Substitutions in an antibody Fv against a putative Zn ribbon protein

The target is a putative nucleic acid-binding Zn ribbon protein from Desulfobacterales.

Target sequence: MSRPRYRNEQFSHISDVLSALVGQLRRESHSDLSRIQQIWQSILDPVLAENSRPAALKNDVLLVHVASSTVTQQMRFLTPGVIEQINRVMGEGRIRRIHYKIGTVSSSADS

Starting antibody, with heavy and light chains each numbered sequentially: VH: EVQLQQSGTVLARPGASVKMSCEASGYTSTEDYSHWLKKRPGQGLEWIGTIFPGDGSTSYNQRFKGKAKLTAVTSTSTAYMELSSLTNEDSAVYYCTRKSAVQTPDNRTVYWGQGTTLTVSS VL: DIQMTQTTSSLSASLGDRVTISCRASQDIDNLLTWYQQKPDGTVKLLIYYASTLKSGVPSRFSGSGSGTDYSLTISNLEQEDVANYFCQQYFKLPLTFGGGTKLEIK

A model of the two together, with the target as the first chain:
């Protein structure tokens, strides 16, 4: 019987194999907060997303910084939907509550 | 099914003001954002601004601050845009859109109005 | 502002063809990109969001790809109903900006 395929080129030595594996595992072990920050703009209208930012996660409570009290009120109205979409990505029950606080919404200096 | 009906074609003189409307019919939601867009021939769409009809909050493209004013009347599900100090550069087709403020697989639909043509000529 | 560029303004292809429409951003937009289809009757439909996620109900012959600054929409097995203007939009940063569009025709 013919063999179904040839082995392709492997890494040249064990350190190359270990480096590739570590890189894969590191990508898969991103923090839950970082993952929520990555999807934030995909689950919210850009106007709302630019005026808010997930800032911290403690257990199942997400802290979201918002730019103003007006944004706070809009976000509070939308909170059940936001939690649902976060949990669809992160797993059911991952986030149960969101606290809003006026604070910095940019991750670095403007520009 | 949501439909957006925009007001009719406007002919205006330079320096005038115009107010155009966008009425939503069918299912309506206070969680939707209404965006306004400008389309000139040979150019891509430009974002003018956004209004949250639930509380009237607005966000504008800096290029259109002072040019455009967005308002909404929740009881009639109607958003409005007023353009002031009209010039020939304001001649365009203007679109309104609506979409949910929170995006879900079932709620990714963007509803578009048919457009309002504005012609500014002396 | 983030400029979105579609260098091909019109494209002509045959039924059954595979076509690719390009969209380039002036900076990294982290896959926060939507593709729209505007039919000749003026109706506009969202096809793809987050660069590669197909909206529910859109035929699987549509696909999106790319990352960083370079993005593409691919239509396989081109059909007559695919005659439309296709344009991209970034939603990474305000102001929202759009590509100029690529008009697809069947020869």
């Amino acid at each position: 019987m013919s063999r179904p395929r040839y082995r392709n080129e492997q890494f040249s030595h064990i350190s190359d194999v270990l480096s590739a594996l570590v890189g894969q595992l590191r990508r898969e072990s991103h923090s839950d907060l970082s993952r929520i920050q990555q999807i934030w703009q995909s689950i919210l209208d850009p106007v709302l997303a630019e005026n808010s930012r997930p800032a911290a996660l403690k257990n199942d409570v997400l802290l979201v910084h918002v730019a103003s009290s007006t944004v706070t009120q809009q976000m509070r109205f939308l909170t059940p939907g936001v939690i649902e979409q976060i949990n669809r990505v992160m797993g059911e029950g991952r986030i149960r509550r969101i606290h809003y606080k006026i604070g910095t919404v940019s991750s670095s200096a403007d520009s | 099914e949501v439909q957006l009906q925009q007001s009719g074609t406007v002919l205006a003189r330079p320096g005038a003001s115009v107010k155009m409307s966008c009425e939503a019919s069918g299912y309506t939601s206070t969680e939707d954002y209404s965006h306004w867009l400008k389309k000139r021939p040979g150019q891509g769409l430009e974002w003018i601004g956004t209004i949250f009809p639930g509380d009237g909050s607005t966000s504008y493209n800096q290029r259109f601050k002072g040019k455009a004013k967005l308002t909404a009347v929740t009881s009639t599900s109607t958003a409005y845009m007023e353009l002031s100090s009209l010039t020939n550069e304001d001649s365009a087709v203007y679109y309104c859109t609506r979409k949910s403020a929170v995006q879900t697989p079932d709620n990714r639909t963007v509803y578009w109005g048919q457009g309002t043509t504005l012609t500014v000529s002396s | 502002d983030i400029q979105m560029t579609q260098t091909t303004s019109s494209l002509s292809a045959s039924l059954g063809d595979r076509v690719t429409i390009s969209c380039r951003a002036s900076q990294d937009i982290d896959n926060l990109l939507t593709w729209y289809q505007q039919k000749p009757d003026g109706t506009v439909k969202l096809l793809i969001y987050y660069a590669s996620t197909l909206k529910s109900g859109v035929p699987s012959r549509f696909s999106g790809s790319g990352s960083g600054t370079d993005y593409s929409l691919t239509i396989s097995n081109l059909e007559q109903e695919d005659v439309a203007n296709y344009f991209c939009q970034q939603y990474f940063k305000l102001p929202l900006t759009f590509g100029g569009g690529t008009k697809l025709e069947i020869k």

All structures and binding effects here are predicted by computer, not measured.

In the first design, heavy E31N replaces a glutamate resting against target F77 and L78. Is it predicted to help or harm binding? It helps, and this design becomes the running best. The asparagine keeps both contacts, so the likely benefit is the removal of a charge beside two hydrophobic side chains.

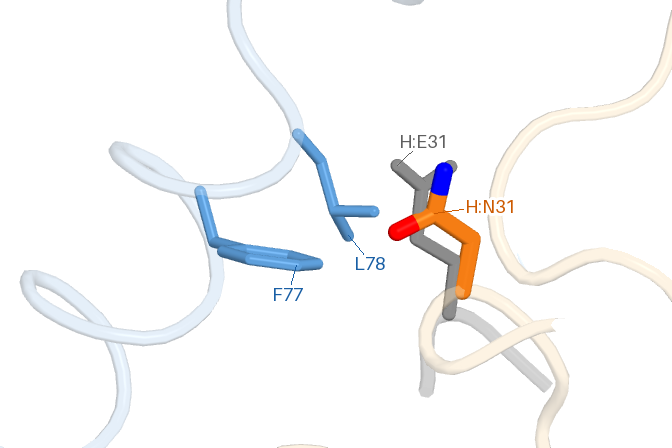
Heavy E31N beside target F77 and L78, with the old side chain gray, the new one orange and target residues blue. Dashes in these pictures mark polar contacts in a single prediction; the description keeps to bonds found in a majority of the models.

Heavy K99 only grazes target D45 and P46, and light K93 grazes target E50. Would heavy K99R with light K93R count as affinity-maturing? Yes, predicted affinity rises, and both carry forward. Heavy R99 lies against target D45 and forms a salt bridge with it, while light R93 stays marginal. The bridge is a plausible cause, though the substitutions are not tested separately.

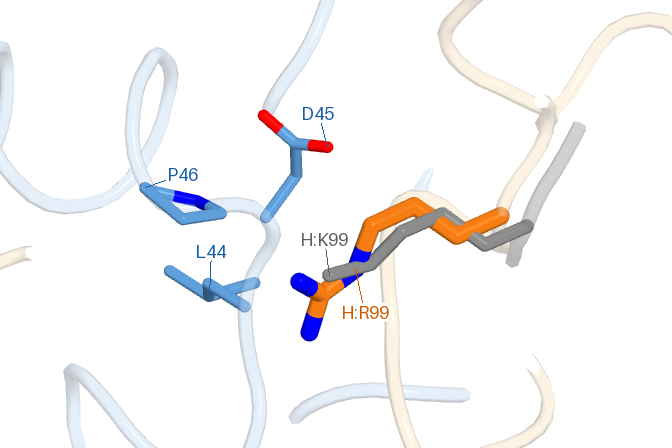
Heavy K99R with target L44, D45 and P46.

Light L32M/Y91K alters residues that lean on target Q41 and P46, respectively. What is the call: keep, cut or indifferent? Indifferent; predicted binding is flat, and the running best stands. Both contacts survive, and light K91 adds a hydrogen bond to the backbone of target Q41. Elsewhere, heavy D106 loses its salt bridge to target R88, which may cancel the gain.

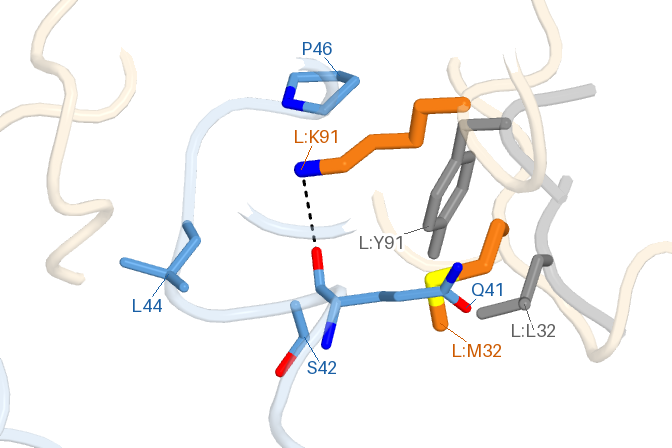
Light L32M/Y91K with target Q41, S42, L44 and P46.

In the third heavy-chain binding loop, CDR-H3, P105 skims target Q85 and R88, and D106 pairs with that arginine. For heavy P105L/D106E, which way does binding move, if at all? Upward: predicted binding improves, and both join the running best. Heavy L105 settles against target L18, L21 and I43, and its backbone hydrogen-bonds to target Q85. Heavy E106 keeps the salt bridge and also lies along target R88. Light Y50 and T53 gain contact with target L21 and V17, respectively, although heavy Q103 loses its packing against target I43. Covering more hydrophobic surface probably contributes.

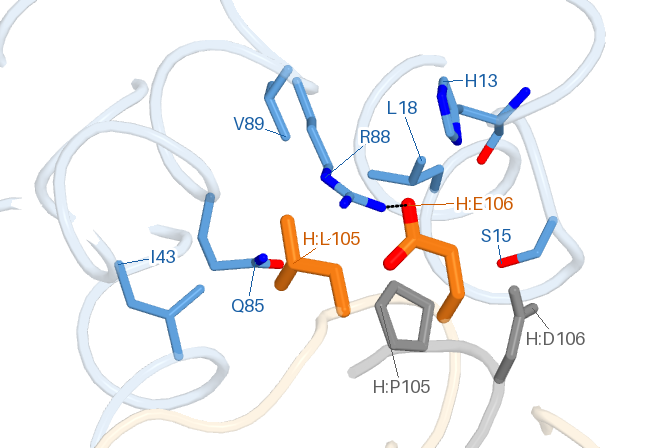
Heavy P105L/D106E near target L18, I43, Q85 and R88, with the old binder laid onto the new pose.

Heavy T104 rests on target Q85, and light Y91 now only brushes target Q41 and P46. Does heavy T104P with light Y91N help or harm? It helps in the prediction, and both are retained. Neither new residue makes much contact, but heavy Q103 now presses on target L44 and D45 and hydrogen-bonds to the L44 backbone. Proline may shape the loop to its neighbor's advantage, though the light substitution could also contribute.

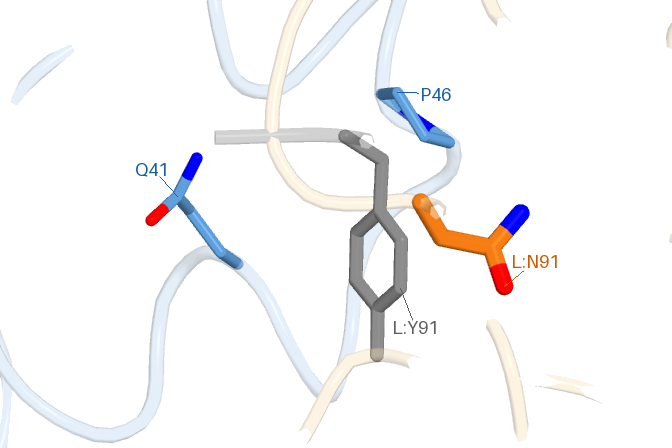
Light Y91N with target Q41 and P46.

Heavy S34M/T109S changes two residues with no lasting hold on the target. Would it mature affinity? No, computed affinity stays flat, and neither is adopted. The replacements also make no stable contact, which probably explains the indifference.

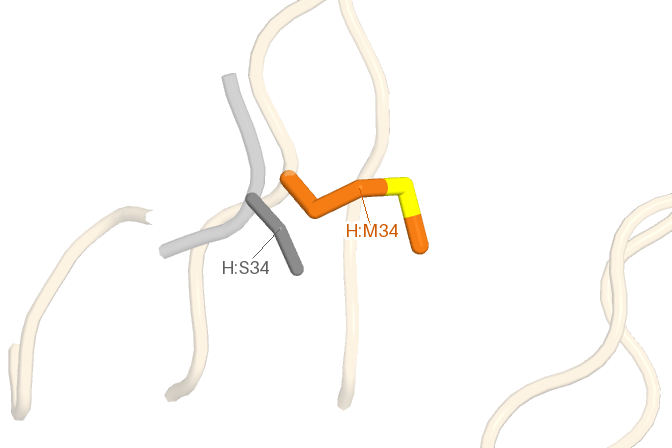
Heavy S34M, with no target residue near enough to draw.

Light Y50 sits against target L21, and light L96 against target P46. Is light Y50V/L96N one to keep, cut or shrug at? Cut; predicted binding worsens greatly. Both replacements scarcely reach their partners, and the binder shifts. Heavy N31 loses target L78, heavy V102 loses target G81, and heavy Q103 loses its bond to the target L44 backbone. A smaller side chain at one site and a polar one at the other probably remove support for the pose.

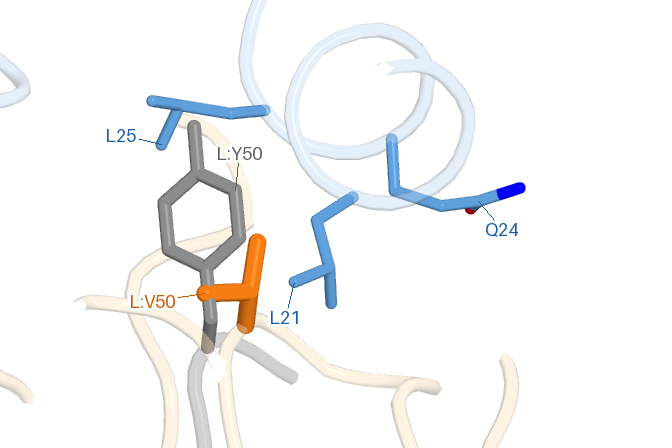
Light Y50V near target L21, Q24 and L25, with the old binder laid onto the new pose.

Heavy N31 touches target F77 and L78, while light F92 rests on target Q41 and bonds to it through its own backbone. In which direction does heavy N31L with light F92K move binding? In neither, by prediction, so the running best is unchanged. Heavy L31 holds only target L78. Light K92 loses the packing but keeps the hydrogen bond, which needs no particular side chain.

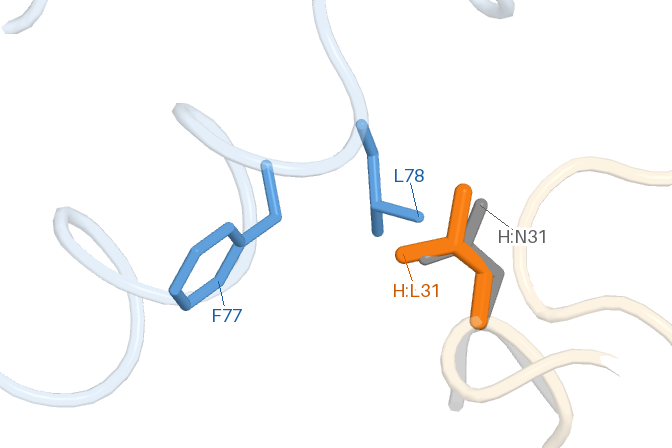
Heavy N31L with target F77 and L78.

Heavy Y33 nestles against target D45, V47 and L48 and hydrogen-bonds to target Q74. Does heavy Y33R help or harm? It harms predicted binding severely and is discarded. The variant cannot be placed reliably on the target, so its contacts are unknown. Arginine might seem a natural partner for target D45, but it probably cannot replace a ring fitted against valine and leucine, and heavy R99 already supplies a positive charge.

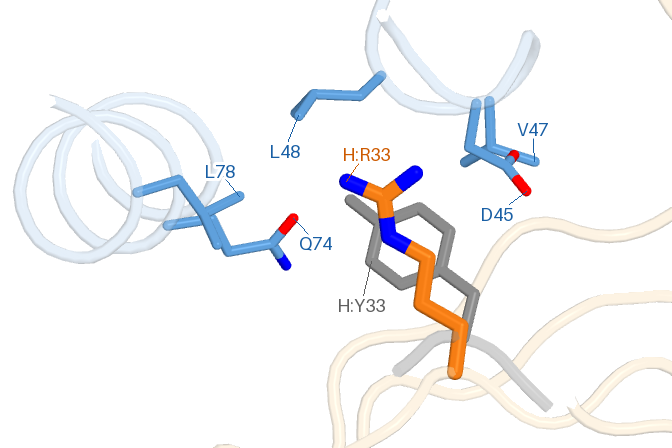
Heavy Y33R, laid onto the earlier design's pose, with target D45, V47, L48 and Q74.

Heavy N31L/R99K changes the asparagine beside target F77 and L78 and the arginine paired with target D45. Is this an affinity-maturing change? No, modelled affinity is level, and the running best stays. Leucine keeps both contacts and lysine also forms the salt bridge, while heavy D55 loses a hydrogen bond to target Q74. Either positive side chain seems to serve in this background, which cautions against crediting the earlier gain to heavy R99 alone.

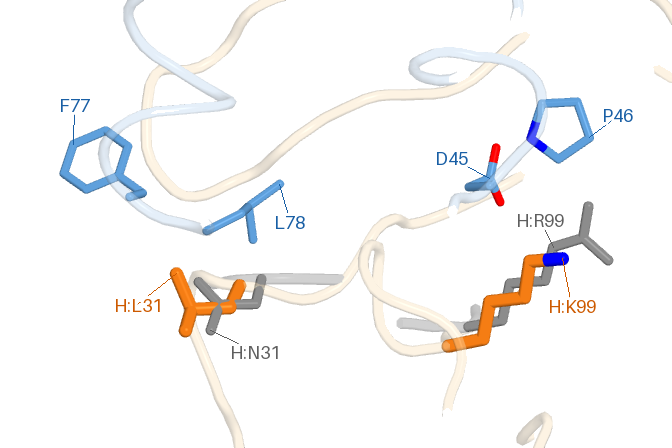
Heavy N31L/R99K with target D45, P46, F77 and L78.

Heavy F52 lies against target Q74, and light N91 just reaches target P46. What is the call on heavy F52Y with light N91R? Cut; predicted binding is far worse. No dependable pose emerges, so contacts cannot explain the loss. The added hydroxyl or the bulky arginine may crowd the interface. Charge alone is a weak explanation, since lysine is tolerated at light 91 in an earlier design.

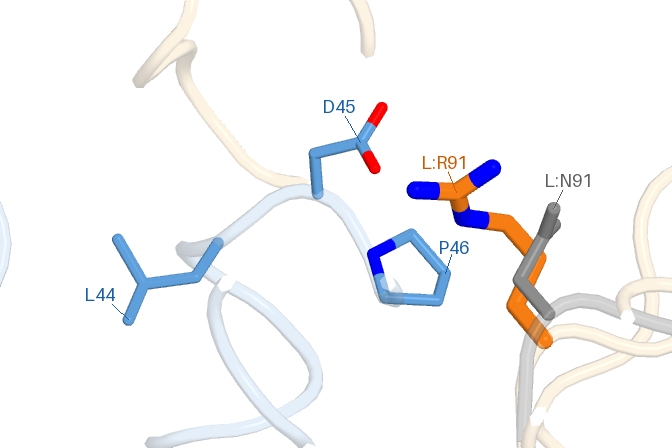
Light N91R, laid onto the earlier design's pose, with target L44, D45 and P46.

Heavy Q103 runs along target I43, L44 and D45, bonding to the backbones of the first two, and heavy E106 currently touches target I14. Which way does heavy Q103N/E106Y take binding? Downward: predicted binding deteriorates, and the pair is dropped. Heavy N103 keeps both hydrogen bonds but packs only against target I43. Heavy Y106 rests on target R88, and light T53 loses target V17. The shorter reach of asparagine, the loss of an acid near R88, or both may be responsible.

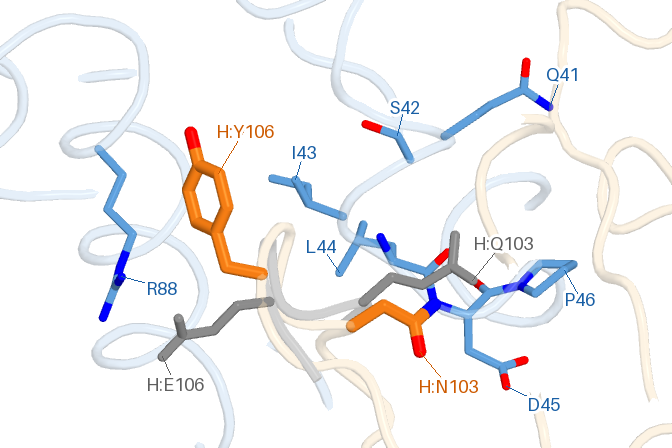
Heavy Q103N/E106Y with target I43, L44, D45 and R88.

The next design combines heavy Y33F/S100D with light T53N. Heavy Y33 bonds to target Q74 amid its packing contacts, heavy S100 grazes target D45, and light T53 touches target V17. Does the combination help or harm? It harms predicted binding and is set aside. Heavy F33 preserves the ring's packing but cannot make the hydrogen bond, and light N53 still meets target V17. Heavy D100 finds no stable partner, and heavy Q103 slips off target D45. The missing hydroxyl and repulsion between the two aspartates are both plausible causes.

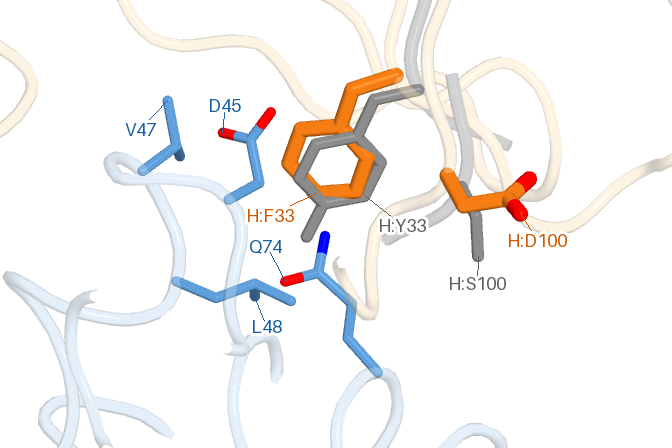
Heavy Y33F/S100D with target D45, V47, L48 and Q74.

Heavy P53 has no regular target contact, light T53 rests on target V17, and light N91 skims target P46. Would heavy P53F with light T53N/N91Y mature affinity? Yes, computed affinity improves, and all three enter the running best. None makes substantial contact itself. Heavy R99, V102 and P104 gain packing against target D45, L44 and Q85, respectively, while the hydrogen bonds from heavy D55 to target Q74 and heavy Q103 to target L44 disappear, as does the contact of heavy V102 with target G81. The benefit may be indirect; these mixed changes do not settle its source.

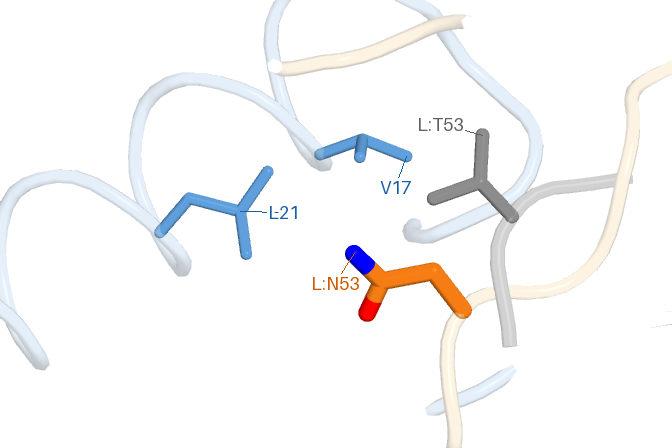
Light T53N with target V17 and L21.

Light D30 has no consistent partner, and the backbone of light F92 bonds to target Q41. Keep, cut or indifferent for light D30N/F92K? Indifferent; expected binding is flat, so neither carries forward. Light N30 remains unengaged, and the backbone bond again survives. Heavy L105 gains target V89 as heavy V102 loses target L44, perhaps an even trade.

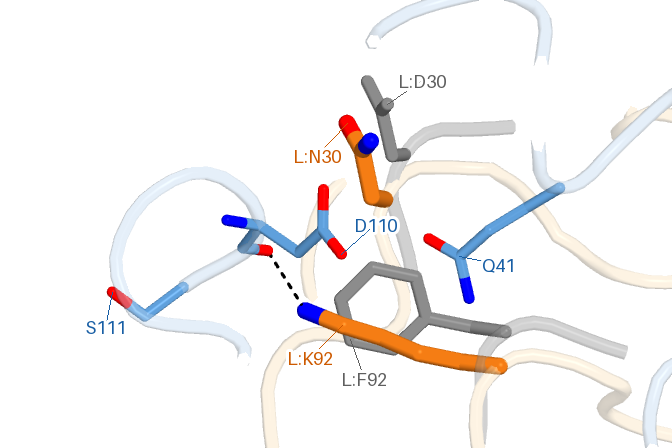
Light D30N/F92K with target Q41, D110 and S111.

Heavy H35 hydrogen-bonds to target D45, and light L32 leans on target Q41. For heavy H35Y with light L32H, what is the direction of any change? No change is predicted, and the running best holds. Heavy Y35 keeps the bond and adds packing against target D45, while light H32 still meets target Q41. Other contacts come and go, but both replacements appear to do the old jobs.

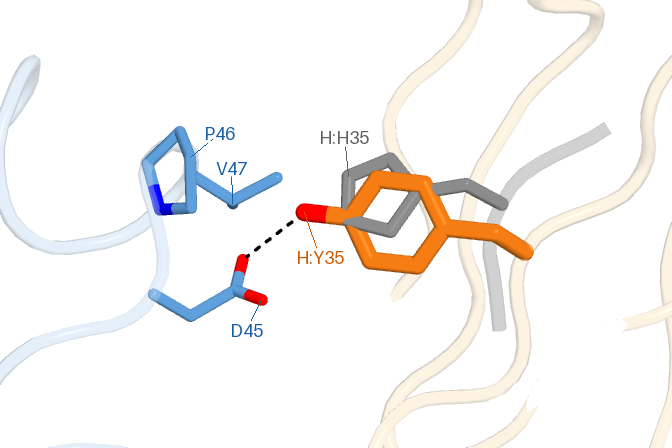
Heavy H35Y with target D45, P46 and V47.

Heavy L105 now fits against target L21 and I39, while light R93 hardly reaches target E50. Does heavy L105G with light R93N help or harm? It harms predicted binding greatly and is rejected. Heavy G105 merely brushes target S42 and I43, and light N93 is as marginal as the arginine. Losing the leucine's hydrophobic contacts and loosening the loop is the likelier cause, though the pair is not separated.

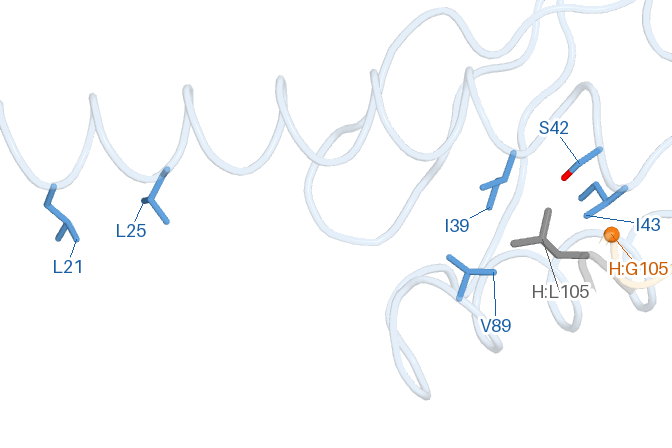
Heavy L105G with target L21, I39, S42 and I43.

The best design overall carries heavy E31N/P53F/K99R/T104P/P105L/D106E and light T53N/K93R, with light 91 back at tyrosine. It is predicted to bind far better than the starting antibody, and its interface is modelled with confidence.

Its sequence: VH: EVQLQQSGTVLARPGASVKMSCEASGYTSTNDYSHWLKKRPGQGLEWIGTIFFGDGSTSYNQRFKGKAKLTAVTSTSTAYMELSSLTNEDSAVYYCTRRSAVQPLENRTVYWGQGTTLTVSS VL: DIQMTQTTSSLSASLGDRVTISCRASQDIDNLLTWYQQKPDGTVKLLIYYASNLKSGVPSRFSGSGSGTDYSLTISNLEQEDVANYFCQQYFRLPLTFGGGTKLEIK

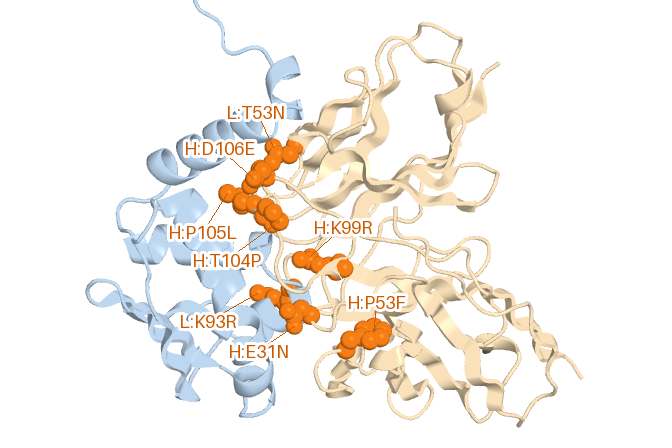
The whole final complex, with the target pale blue, the binder pale orange and side chains that differ from the start as orange spheres.

Against this target, the predictions favor a CDR-H3 that combines backbone pairing with hydrophobic packing. Heavy A101 and Q103 bond to the backbones of target D45 and I43, heavy V102 covers target L44, L78 and V82, and a leucine at heavy 105 reaches target L21 and I39. The favored loop also has proline at heavy 104, glutamate at heavy 106 facing target R88, and a positive residue at heavy 99 facing target D45.

Around that loop, they favor tyrosine at heavy 33, a hydrogen-bond donor at heavy 35 and an uncharged residue at heavy 31. Heavy F52, light Y50 and light L96 are best retained against target Q74, L21 and P46, respectively, whereas light 32 and 92 accept some variety.

The clearest thing to avoid is arginine at heavy 33. Combined substitutions, where blame is less certain, also argue against shortening heavy 103 or 105, removing the hydroxyl at heavy 33, placing an acid at heavy 100 or arginine at light 91, and weakening the hydrophobic contacts at light 50 and 96.